The target is a nucleoid-associated protein of the YbaB/EbfC family, from unclassified Bacteroidota.

Target sequence: MFNNLLGNLGKAQEKMKEIKDRLETIEVTGEVENVKVIANGNKVIKNIIINDAMMSASQKEELEELLVVAINRSLKNAENVYDAEMKSMAKELMPSMPGMF

Starting nanobody, numbered sequentially along the chain: EVQLVESGGGLVQPGGSLRLSCAASGRTDSIKAEAWFRQAPGQEREFVAGINLVLEFTLYADSVRGRFTNSRDNSKNTLYLQMNSLRAEDTAVYYCAAAVGVPDTDIDLPENYDYWGQGTLVTVSS

Modelled complex:
């Protein structure tokens, strides 16, 4: 009985690694006007792309506001993908781990 | 019903570029994911790039990451694949595919796709 629990925990750890490796390759974006932020499914920001038209001192406050919006959109989209993978893992493991769900 | 028509294939030298288009028609509001697959002679169909329209993410095969860009014009219901720095191993028939079921995050599996185009040939040769 204790060995079955350890075996099921080992399966969950292996599946978690597979999901995190897959999430690393998934690309999500957050975009508003002339600002685009690219993140991966592990909620890591990978790139920020700002249109040259926003690169003047008079636009500093607007750019900062747009960056906050674009970053938060990208992180929300990453969270949605992450949550979908976690739900899929929980469903796949449910028959192997009765009593855990 | 959904119909998919690919275009933009052709002959190009190594290092060159091509842009593929996939125009969707019919019940396009039912599409939940779109992808490009390719098949070289004697090989199985392989995933190239895809977009999940529900979860709003893009996935690229490792072999094309950084060289290919997937994009979509929603007003024209058209999926594009910009292919740069082409290599001989990119030679294949390229297929557009669309899913009307919700494939969650598994947009790289061909069995999750309901509709397929006829394919467009890309040849990379000196």
């Amino acid at each position: 009985m204790f060995n079955n629990l350890l075996g099921n925990l080992g399966k969950a750890q292996e599946k978690m690694k597979e999901i995190k490796d897959r999430l690393e390759t998934i690309e999500v974006t957050g975009e508003v006007e002339n600002v685009k932020v690219i993140a991966n499914g592990n909620k890591v920001i990978k790139n920020i792309i700002i249109n040259d038209a926003m690169m003047s001192a008079s636009q500093k406050e607007e750019l900062e506001e747009l960056l906050v919006v674009a970053i938060n959109r990208s992180l929300k989209n990453a969270e949605n993908v992450y949550d979908a993978e976690m739900k899929s893992m929980a469903k796949e493991l449910m028959p192997s781990m009765p009593g855990m769900f | 019903e959904v119909q998919l028509v690919e275009s933009g294939g052709g002959l190009v030298q190594p290092g060159g570029s091509l842009r593929l288009s996939c125009a969707a028609s019919g019940r396009t509001d039912s599409i939940k994911a779109e992808a490009w697959f390719r098949q070289a002679p004697g090989q199985e169909r392989e995933f190239v790039a895809g977009i999940n329209l529900v979860l709003e993410f893009t996935l690229y095969a490792d072999s094309v990451r950084g060289r290919f860009t997937n994009s979509r014009d929603n007003s024209k219901n058209t999926l594009y694949l910009q292919m740069n720095s082409l290599r001989a191993e990119d030679t294949a028939v390229y297929y557009c595919a669309a899913a009307v079921g919700v494939p969650d995050t598994d947009i790289d599996l061909p069995e999750n796709y309901d509709y397929w185009g006829q394919g467009t040939l890309v040849t990379v040769s000196s």

All structures and outcomes here are computed rather than measured, with each effect resting on how a structure prediction rates the interface.

Thr58, in the binder's CDR2, makes a backbone-to-backbone hydrogen bond with Glu27 on a target strand. Is the T58L candidate going to bind the target worse?

Prediction: No, better. Leu58 keeps the hydrogen bond, which needs no particular side chain, and also packs against Glu27. Its longer hydrocarbon side chain probably adds buried surface. This candidate becomes the current lead.

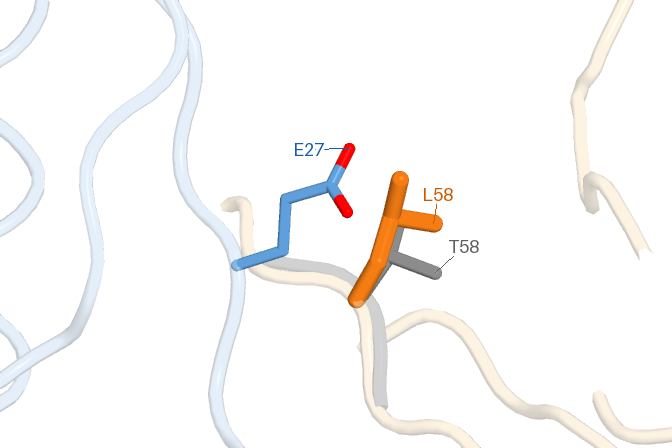
T58L beside target Glu27, with the old side chain in gray, the new one in orange and target residues in blue. Here and below, any dashes link polar atoms that lie close in one sampled model; the text follows the consensus of the predictions, so the two can differ.

In CDR2, Phe57 rests on target Ile26 and Val81, and Leu58 on Glu27. In CDR3, Asp106 forms a salt bridge with target Arg22, which Ile107 only grazes. Is binding up, down or flat after F57L/L58A/D106G/I107T?

Prediction: Sharply down. No reliable binding pose emerges. Reduced hydrophobic cover over Ile26 and Val81 is a plausible cause, but the four mutations cannot be separated.

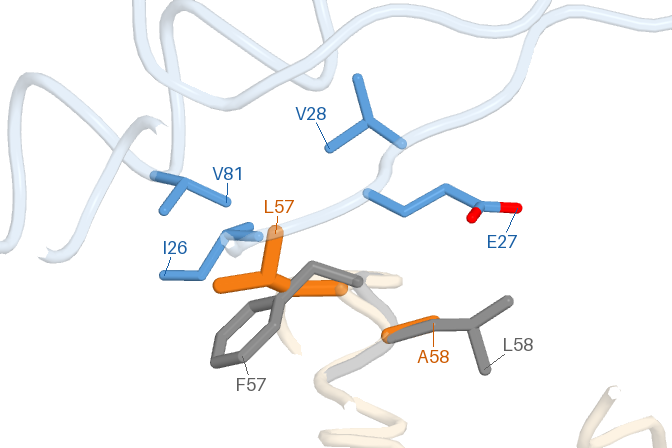
F57L and L58A, overlaid on the earlier pose, with target Ile26, Glu27 and Val81.

The binder's Glu56 brushes target Val28 and Asn77, Phe57 covers Ile26 and Val81, Leu59 lies against Thr25 and Ile26, and Asp108 pairs with Arg22. What is the verdict on E56Y/F57G/L59F/D108N?

Prediction: Highly detrimental. The complex cannot be modelled with confidence. Gly57 has no side chain to bury and Asn108 no charge to offer, and either loss could matter. The lead stays.

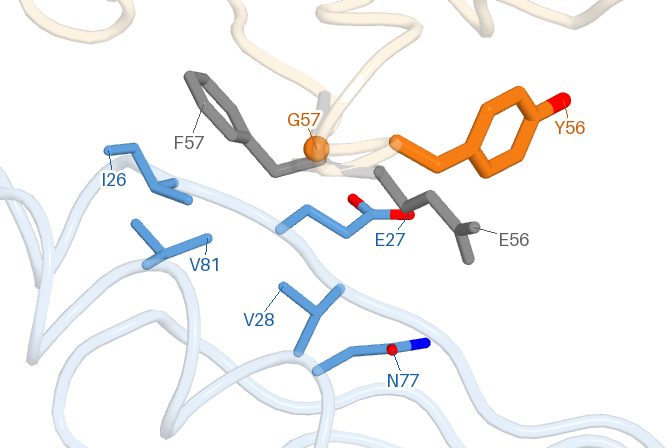
E56Y and F57G, overlaid on the earlier pose, with target Ile26, Val28, Asn77 and Val81.

Glu56 lightly touches target Val28 and Asn77, Leu58 meets Glu27, Leu59 meets Thr25 and Ile26, and Asp106 pairs with Arg22. How does predicted affinity change with E56Q/L58A/L59V/D106I?

Prediction: It holds about steady, so the lead is kept. Gln56 remains peripheral, Ala58 retains the backbone bond, Val59 hardly reaches its partners, and Ile106 packs on Arg22. Binder Arg65 loses its contact with Thr25, while Thr105 loses its backbone bond to Arg22 and Asp108 its salt bridge. The contacts do not explain why so many losses cost so little.

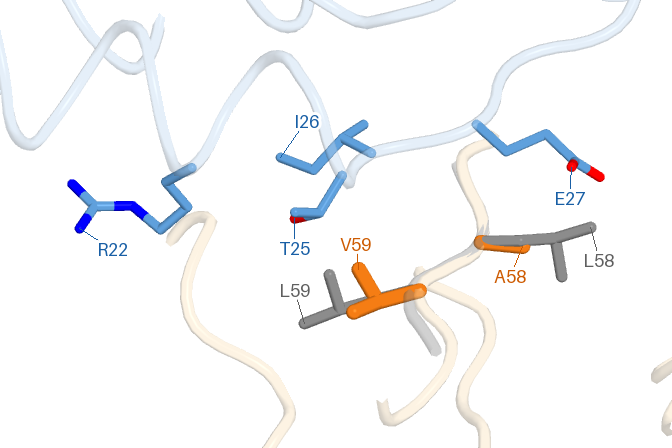
L58A and L59V with target Arg22, Thr25, Ile26 and Glu27.

Leu55 in CDR2 sits against Ala84 on a target helix, and Leu59 against Thr25 and Ile26. What happens to binding when the binder carries L55H/L59I?

Prediction: Binding probably deteriorates severely, with no dependable pose. The more polar histidine may suit the small, nonpolar Ala84 poorly. Isoleucine's branching could also matter, although the similarly branched valine was tolerated at 59.

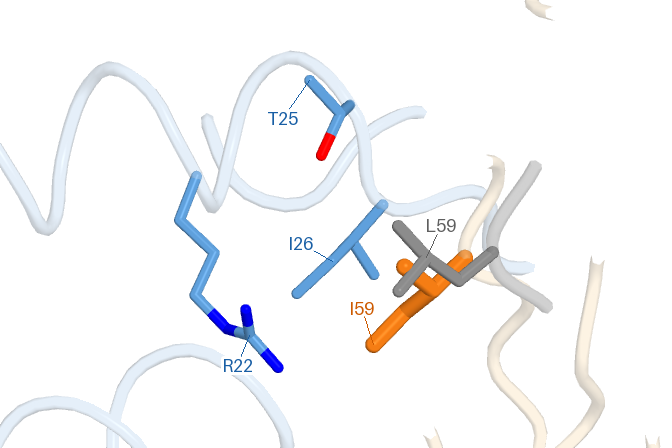
L59I with target Arg22, Thr25 and Ile26.

Thr105 in CDR3 has a backbone hydrogen bond with target Arg22, and both hydrogen-bonds to and packs against Glu85. Is the T105D candidate going to bind worse?

Prediction: Yes, much worse. This one mutation leaves no trustworthy pose. Aspartate likely gives up a hydroxyl that can donate a hydrogen bond to Glu85 and puts one negative charge beside another.

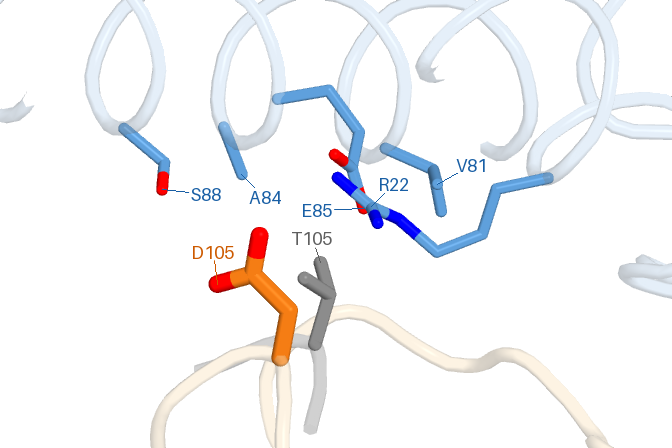
T105D with target Arg22, Val81, Ala84 and Glu85.

Along CDR2, Leu55 contacts target Ala84, Glu56 skims Val28 and Asn77, Phe57 covers Ile26 and Val81, and Leu58 meets Glu27. Is binding up, down or flat after L55N/E56Y/F57L/L58I?

Prediction: Far down. The binder finds no convincing placement. Rewriting four consecutive residues may disturb both the loop's shape and its hydrophobic face, and no single mutation can be blamed.

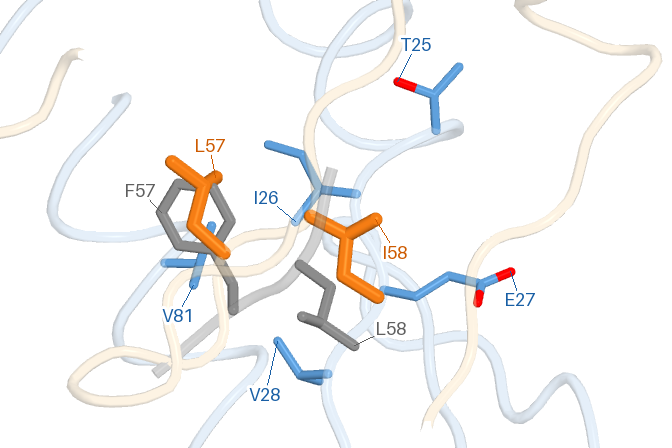
L58I and F57L with target Ile26, Glu27 and Val81.

The binder's Leu59 nestles against target Thr25 and Ile26, where a helix gives way to a loop. What is the verdict on L59Y?

Prediction: Strongly detrimental, with no secure pose. Since the smaller valine was accepted here in an earlier combination, the likely problem is too little room for a rigid aromatic ring.

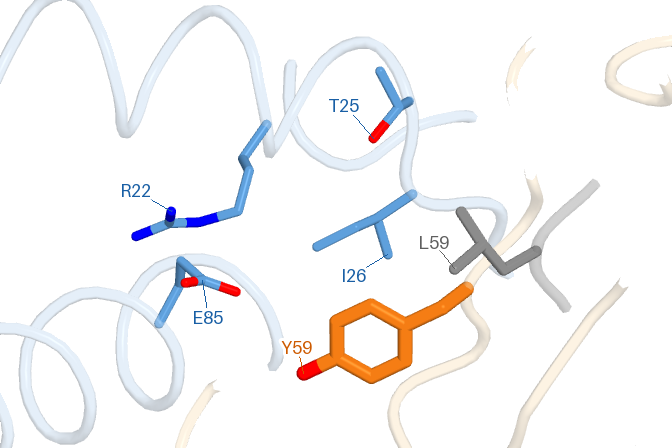
L59Y with target Arg22, Thr25, Ile26 and Glu85.

Asp108 in CDR3 makes a salt bridge with Arg22 on a target helix. How does predicted affinity respond to D108R?

Prediction: It falls steeply, and the pose becomes uncertain. An earlier candidate lost this bridge at little cost, so the added harm probably comes from setting a bulky positive side chain against Arg22.

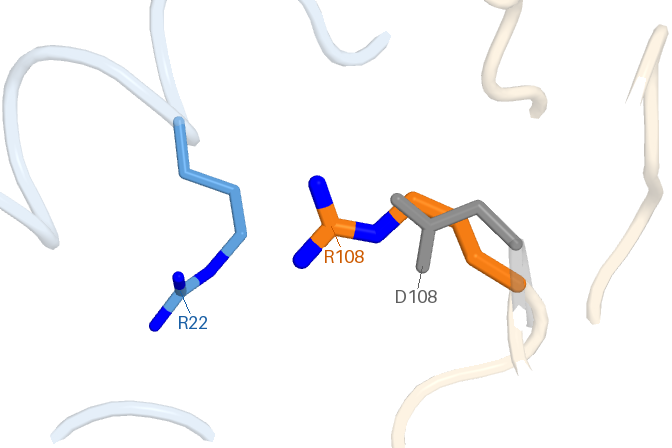
D108R with target Arg22.

The binder's Asp106 also forms a salt bridge with target Arg22. What happens to binding with D106W?

Prediction: Binding probably stays level, and the lead is unchanged. Trp106 packs against Arg22 in place of the bridge. Aromatic rings lie well against arginine, so this may be an even trade, and position 106 seems not to need a charge.

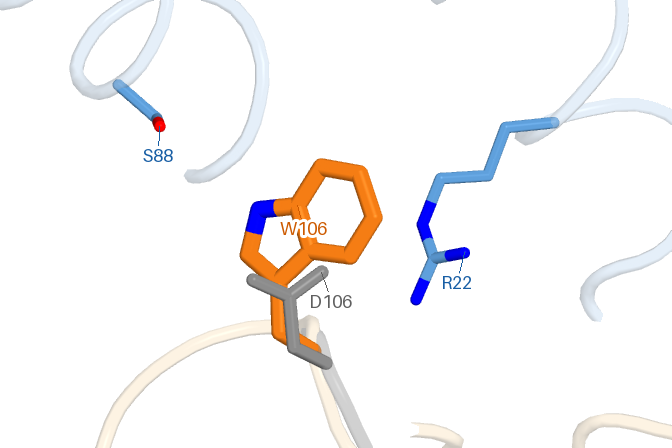
D106W with target Arg22 and Ser88.

Glu56 grazes target Val28 and Asn77, Phe57 covers Ile26 and Val81, Thr105 bonds to Arg22 and Glu85, and Asp108 pairs with Arg22. Is the E56D/F57M/T105D/D108E candidate going to bind worse?

Prediction: Yes, far worse, with no credible pose. T105D was enough for such a drop by itself, so this result says little about the other three mutations.

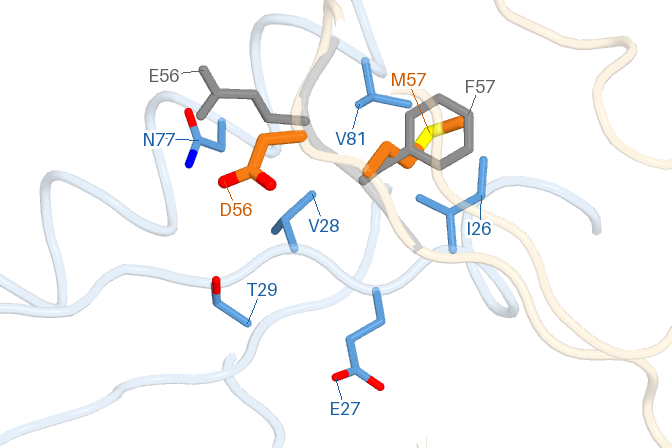
F57M and E56D, overlaid on the earlier pose, with target Ile26, Val28, Asn77 and Val81.

In CDR3, Ile107 makes only glancing contact with target Arg22, while Asp108 forms a salt bridge with it. Is binding up, down or flat after I107V/D108I?

Prediction: Steeply down. No well-defined complex is modelled. Trimming residue 107 looks like the milder change, so a hydrophobic side chain replacing the acid beside Arg22 is the likelier cause, though neither is tested alone.

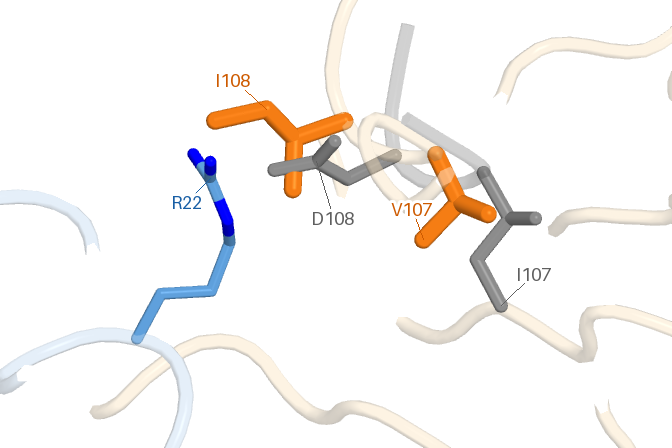
D108I and I107V with target Arg22.

Leu55 touches target Ala84, Glu56 brushes Val28 and Asn77, Phe57 rests on Ile26 and Val81, and Thr105 bonds to Arg22 and Glu85. What is the verdict on L55F/E56Q/F57M/T105V?

Prediction: Very detrimental, leaving the pose unresolved. Valine has threonine's shape without its hydroxyl, which may cost the bond to Glu85. The changes at 55 and 57 could matter just as much, whereas Gln56 was tolerated before.

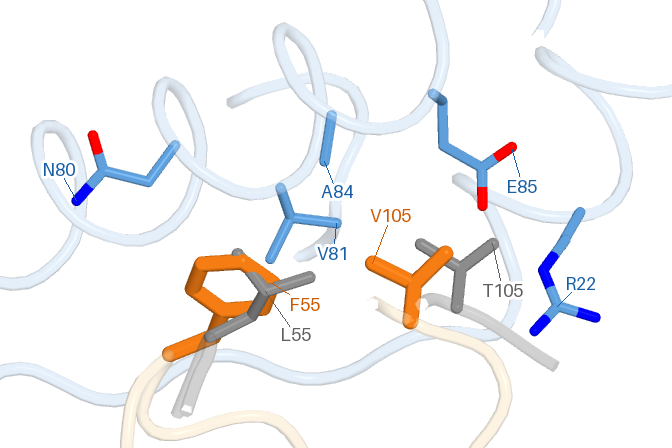
T105V and L55F with target Arg22, Asn80, Val81, Ala84 and Glu85.

Glu56 in CDR2 scarcely reaches target Val28 and Asn77, and Asp106 in CDR3 pairs with Arg22. How does predicted affinity change with E56P/D106Y?

Prediction: It rises. Pro56 packs on Asn77 and Tyr106 on Arg22. The binder's neighbouring Leu55 gains a backbone hydrogen bond to target Asn80 and packs against Asn80 and Val81. Proline restricts the backbone and may hold CDR2 in a shape that fits this helix. Both mutations go into the new lead.

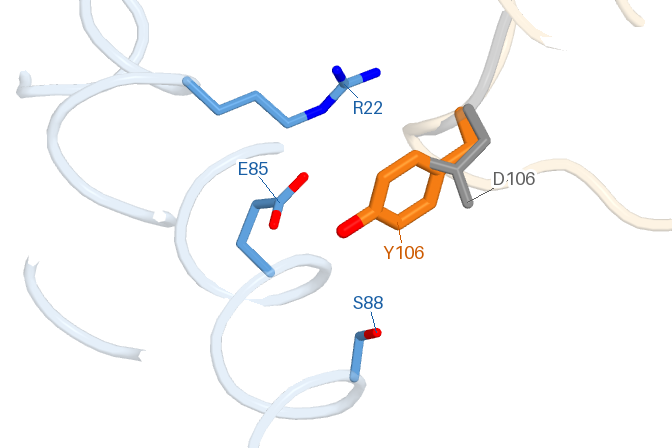
D106Y with target Arg22, Glu85 and Ser88.

In the current lead, Pro56 meets target Asn77, Phe57 covers Ile26 and Val81, Leu58 meets Glu27, and Leu59 meets Thr25 and Ile26. What happens to binding with P56V/F57R/L58M/L59F?

Prediction: Binding probably deteriorates greatly, and no firm pose remains. A charge on the hydrophobic patch, a ring at 59 and the loss of proline's rigidity are all possible reasons.

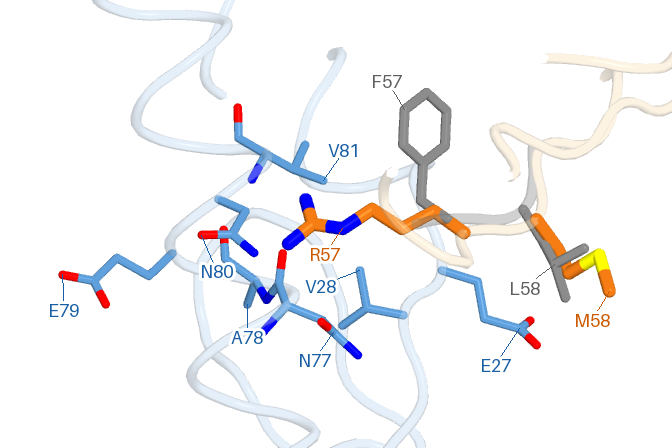
F57R and L58M, overlaid on the earlier pose, with target Glu27, Val28, Asn77 and Val81.

The binder's Tyr106 lies against target Arg22. Is the Y106G candidate going to bind worse?

Prediction: No, about equally, and the lead keeps its tyrosine. Gly106 makes almost no contact with Arg22, so the ring appears to contribute little. This suggests that the gain from E56P/D106Y owes more to the proline.

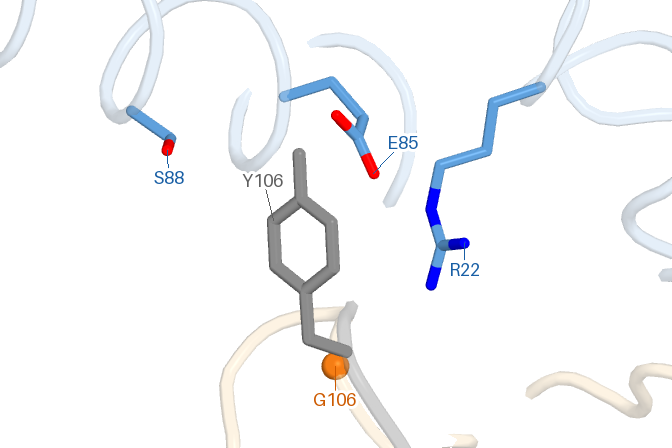
Y106G with target Arg22, Glu85 and Ser88.

In CDR3, Asp108 pairs with target Arg22, while Gly101, Leu109 and Asn112 make no lasting contact with the target. Is binding up, down or flat after G101V/D108E/L109E/N112R?

Prediction: Up. Glu108 preserves the salt bridge, and the other three residues still have no steady partner on the target, so the contacts do not account for the gain. Glutamate's longer reach or a change in loop shape might help, but no mutation can take individual credit. All four are carried forward.

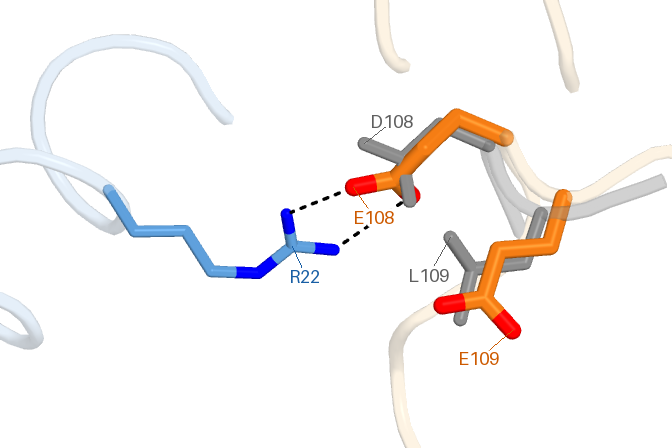
D108E and L109E with target Arg22.

Phe57 covers target Ile26 and Val81. Around target Arg22, Tyr106 packs, Ile107 grazes and Glu108 forms a salt bridge. What is the verdict on F57I/Y106R/I107L/E108A?

Prediction: Strongly detrimental. Ile57 keeps Ile26 but loses Val81, Leu107 and Ala108 make no steady contact, and binder Leu55 and Pro56 let go of Asn80 and Asn77. Arg106 packs on Arg22, hydrogen-bonds to target Ser88 and forms a salt bridge with Glu92, but sits near the like charges of Lys15 and Arg22. Binder Thr105 adds packing on Ile26 and a backbone bond to Glu85. These gains seem too small to offset the repulsion and the weakened CDR2 grip.

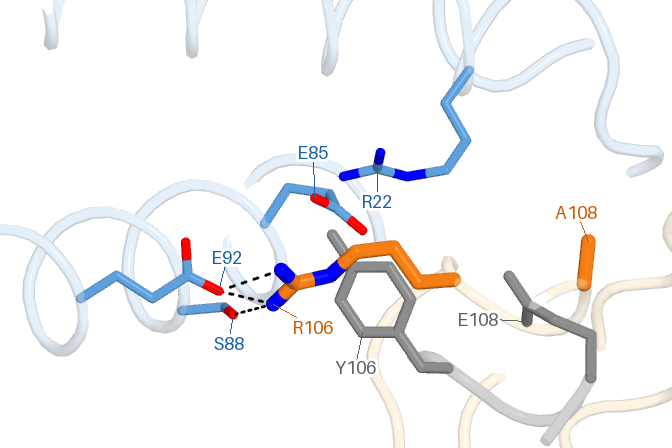
Y106R and E108A with target Arg22, Glu85, Ser88 and Glu92.

The binder's Leu59 now packs on target Thr25, while Thr105 hydrogen-bonds to Arg22 and Glu85 and packs on the latter. How does predicted affinity respond to L59Y/T105Y?

Prediction: It falls a long way, with no reliable pose. L59Y alone did the same to an earlier lead. A ring at 105 may also crowd the space between Arg22 and Glu85, but that effect is not isolated.

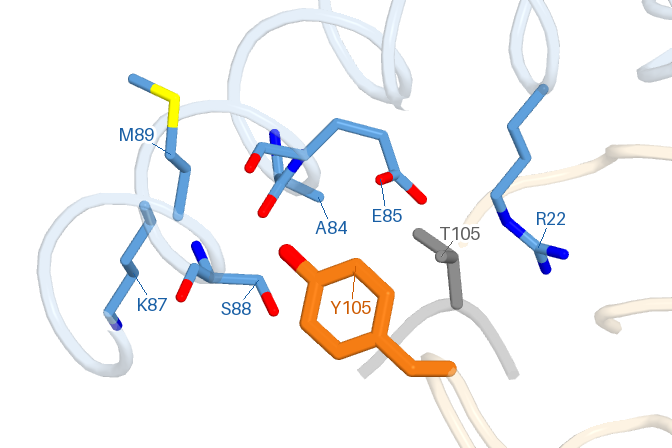
T105Y, overlaid on the earlier pose, with target Arg22, Ala84, Glu85 and Ser88.

The best design overall carries E56P/T58L/G101V/D106Y/D108E/L109E/N112R. It is predicted to bind far better than the starting nanobody, and its modelled interface is moderately confident.

Final sequence: EVQLVESGGGLVQPGGSLRLSCAASGRTDSIKAEAWFRQAPGQEREFVAGINLVLPFLLYADSVRGRFTNSRDNSKNTLYLQMNSLRAEDTAVYYCAAAVVVPDTYIEEPERYDYWGQGTLVTVSS

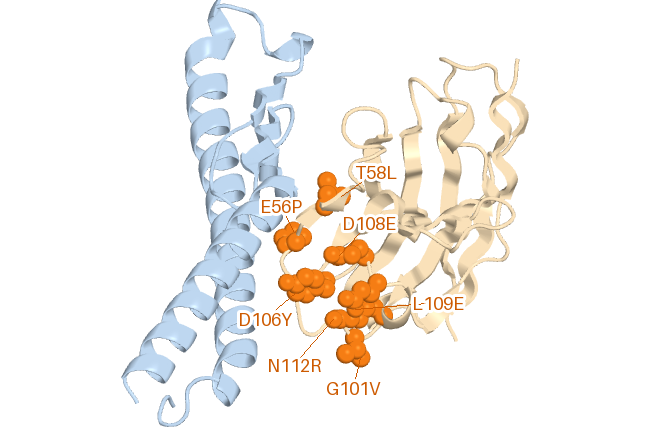
The whole final complex, with the target in pale blue, the binder in pale orange and side chains that differ from the start as orange spheres.

Against this target, the predictions favor a largely hydrophobic CDR2. Leu55 lies on target Asn80 and Val81, a rigid Pro56 meets Asn77, and Phe57 spans Ile26 and Val81. Every candidate replacing Leu55 or Phe57 fares much worse, though always with other mutations present. Leucine at 58 adds packing to the backbone bond with target Glu27. Position 59 favors a modest aliphatic side chain such as leucine, which shares target Thr25 with the framework's Arg65.

In CDR3, the predictions favor a small hydroxyl-bearing threonine at 105, bonding to target Arg22 and Glu85, and an acidic residue at 108 to pair with Arg22. Position 106 is permissive, accepting aspartate, aromatics or glycine. The changes to avoid are an acid at 105, an aromatic ring at 59 and a positive charge facing Arg22, most clearly at 108.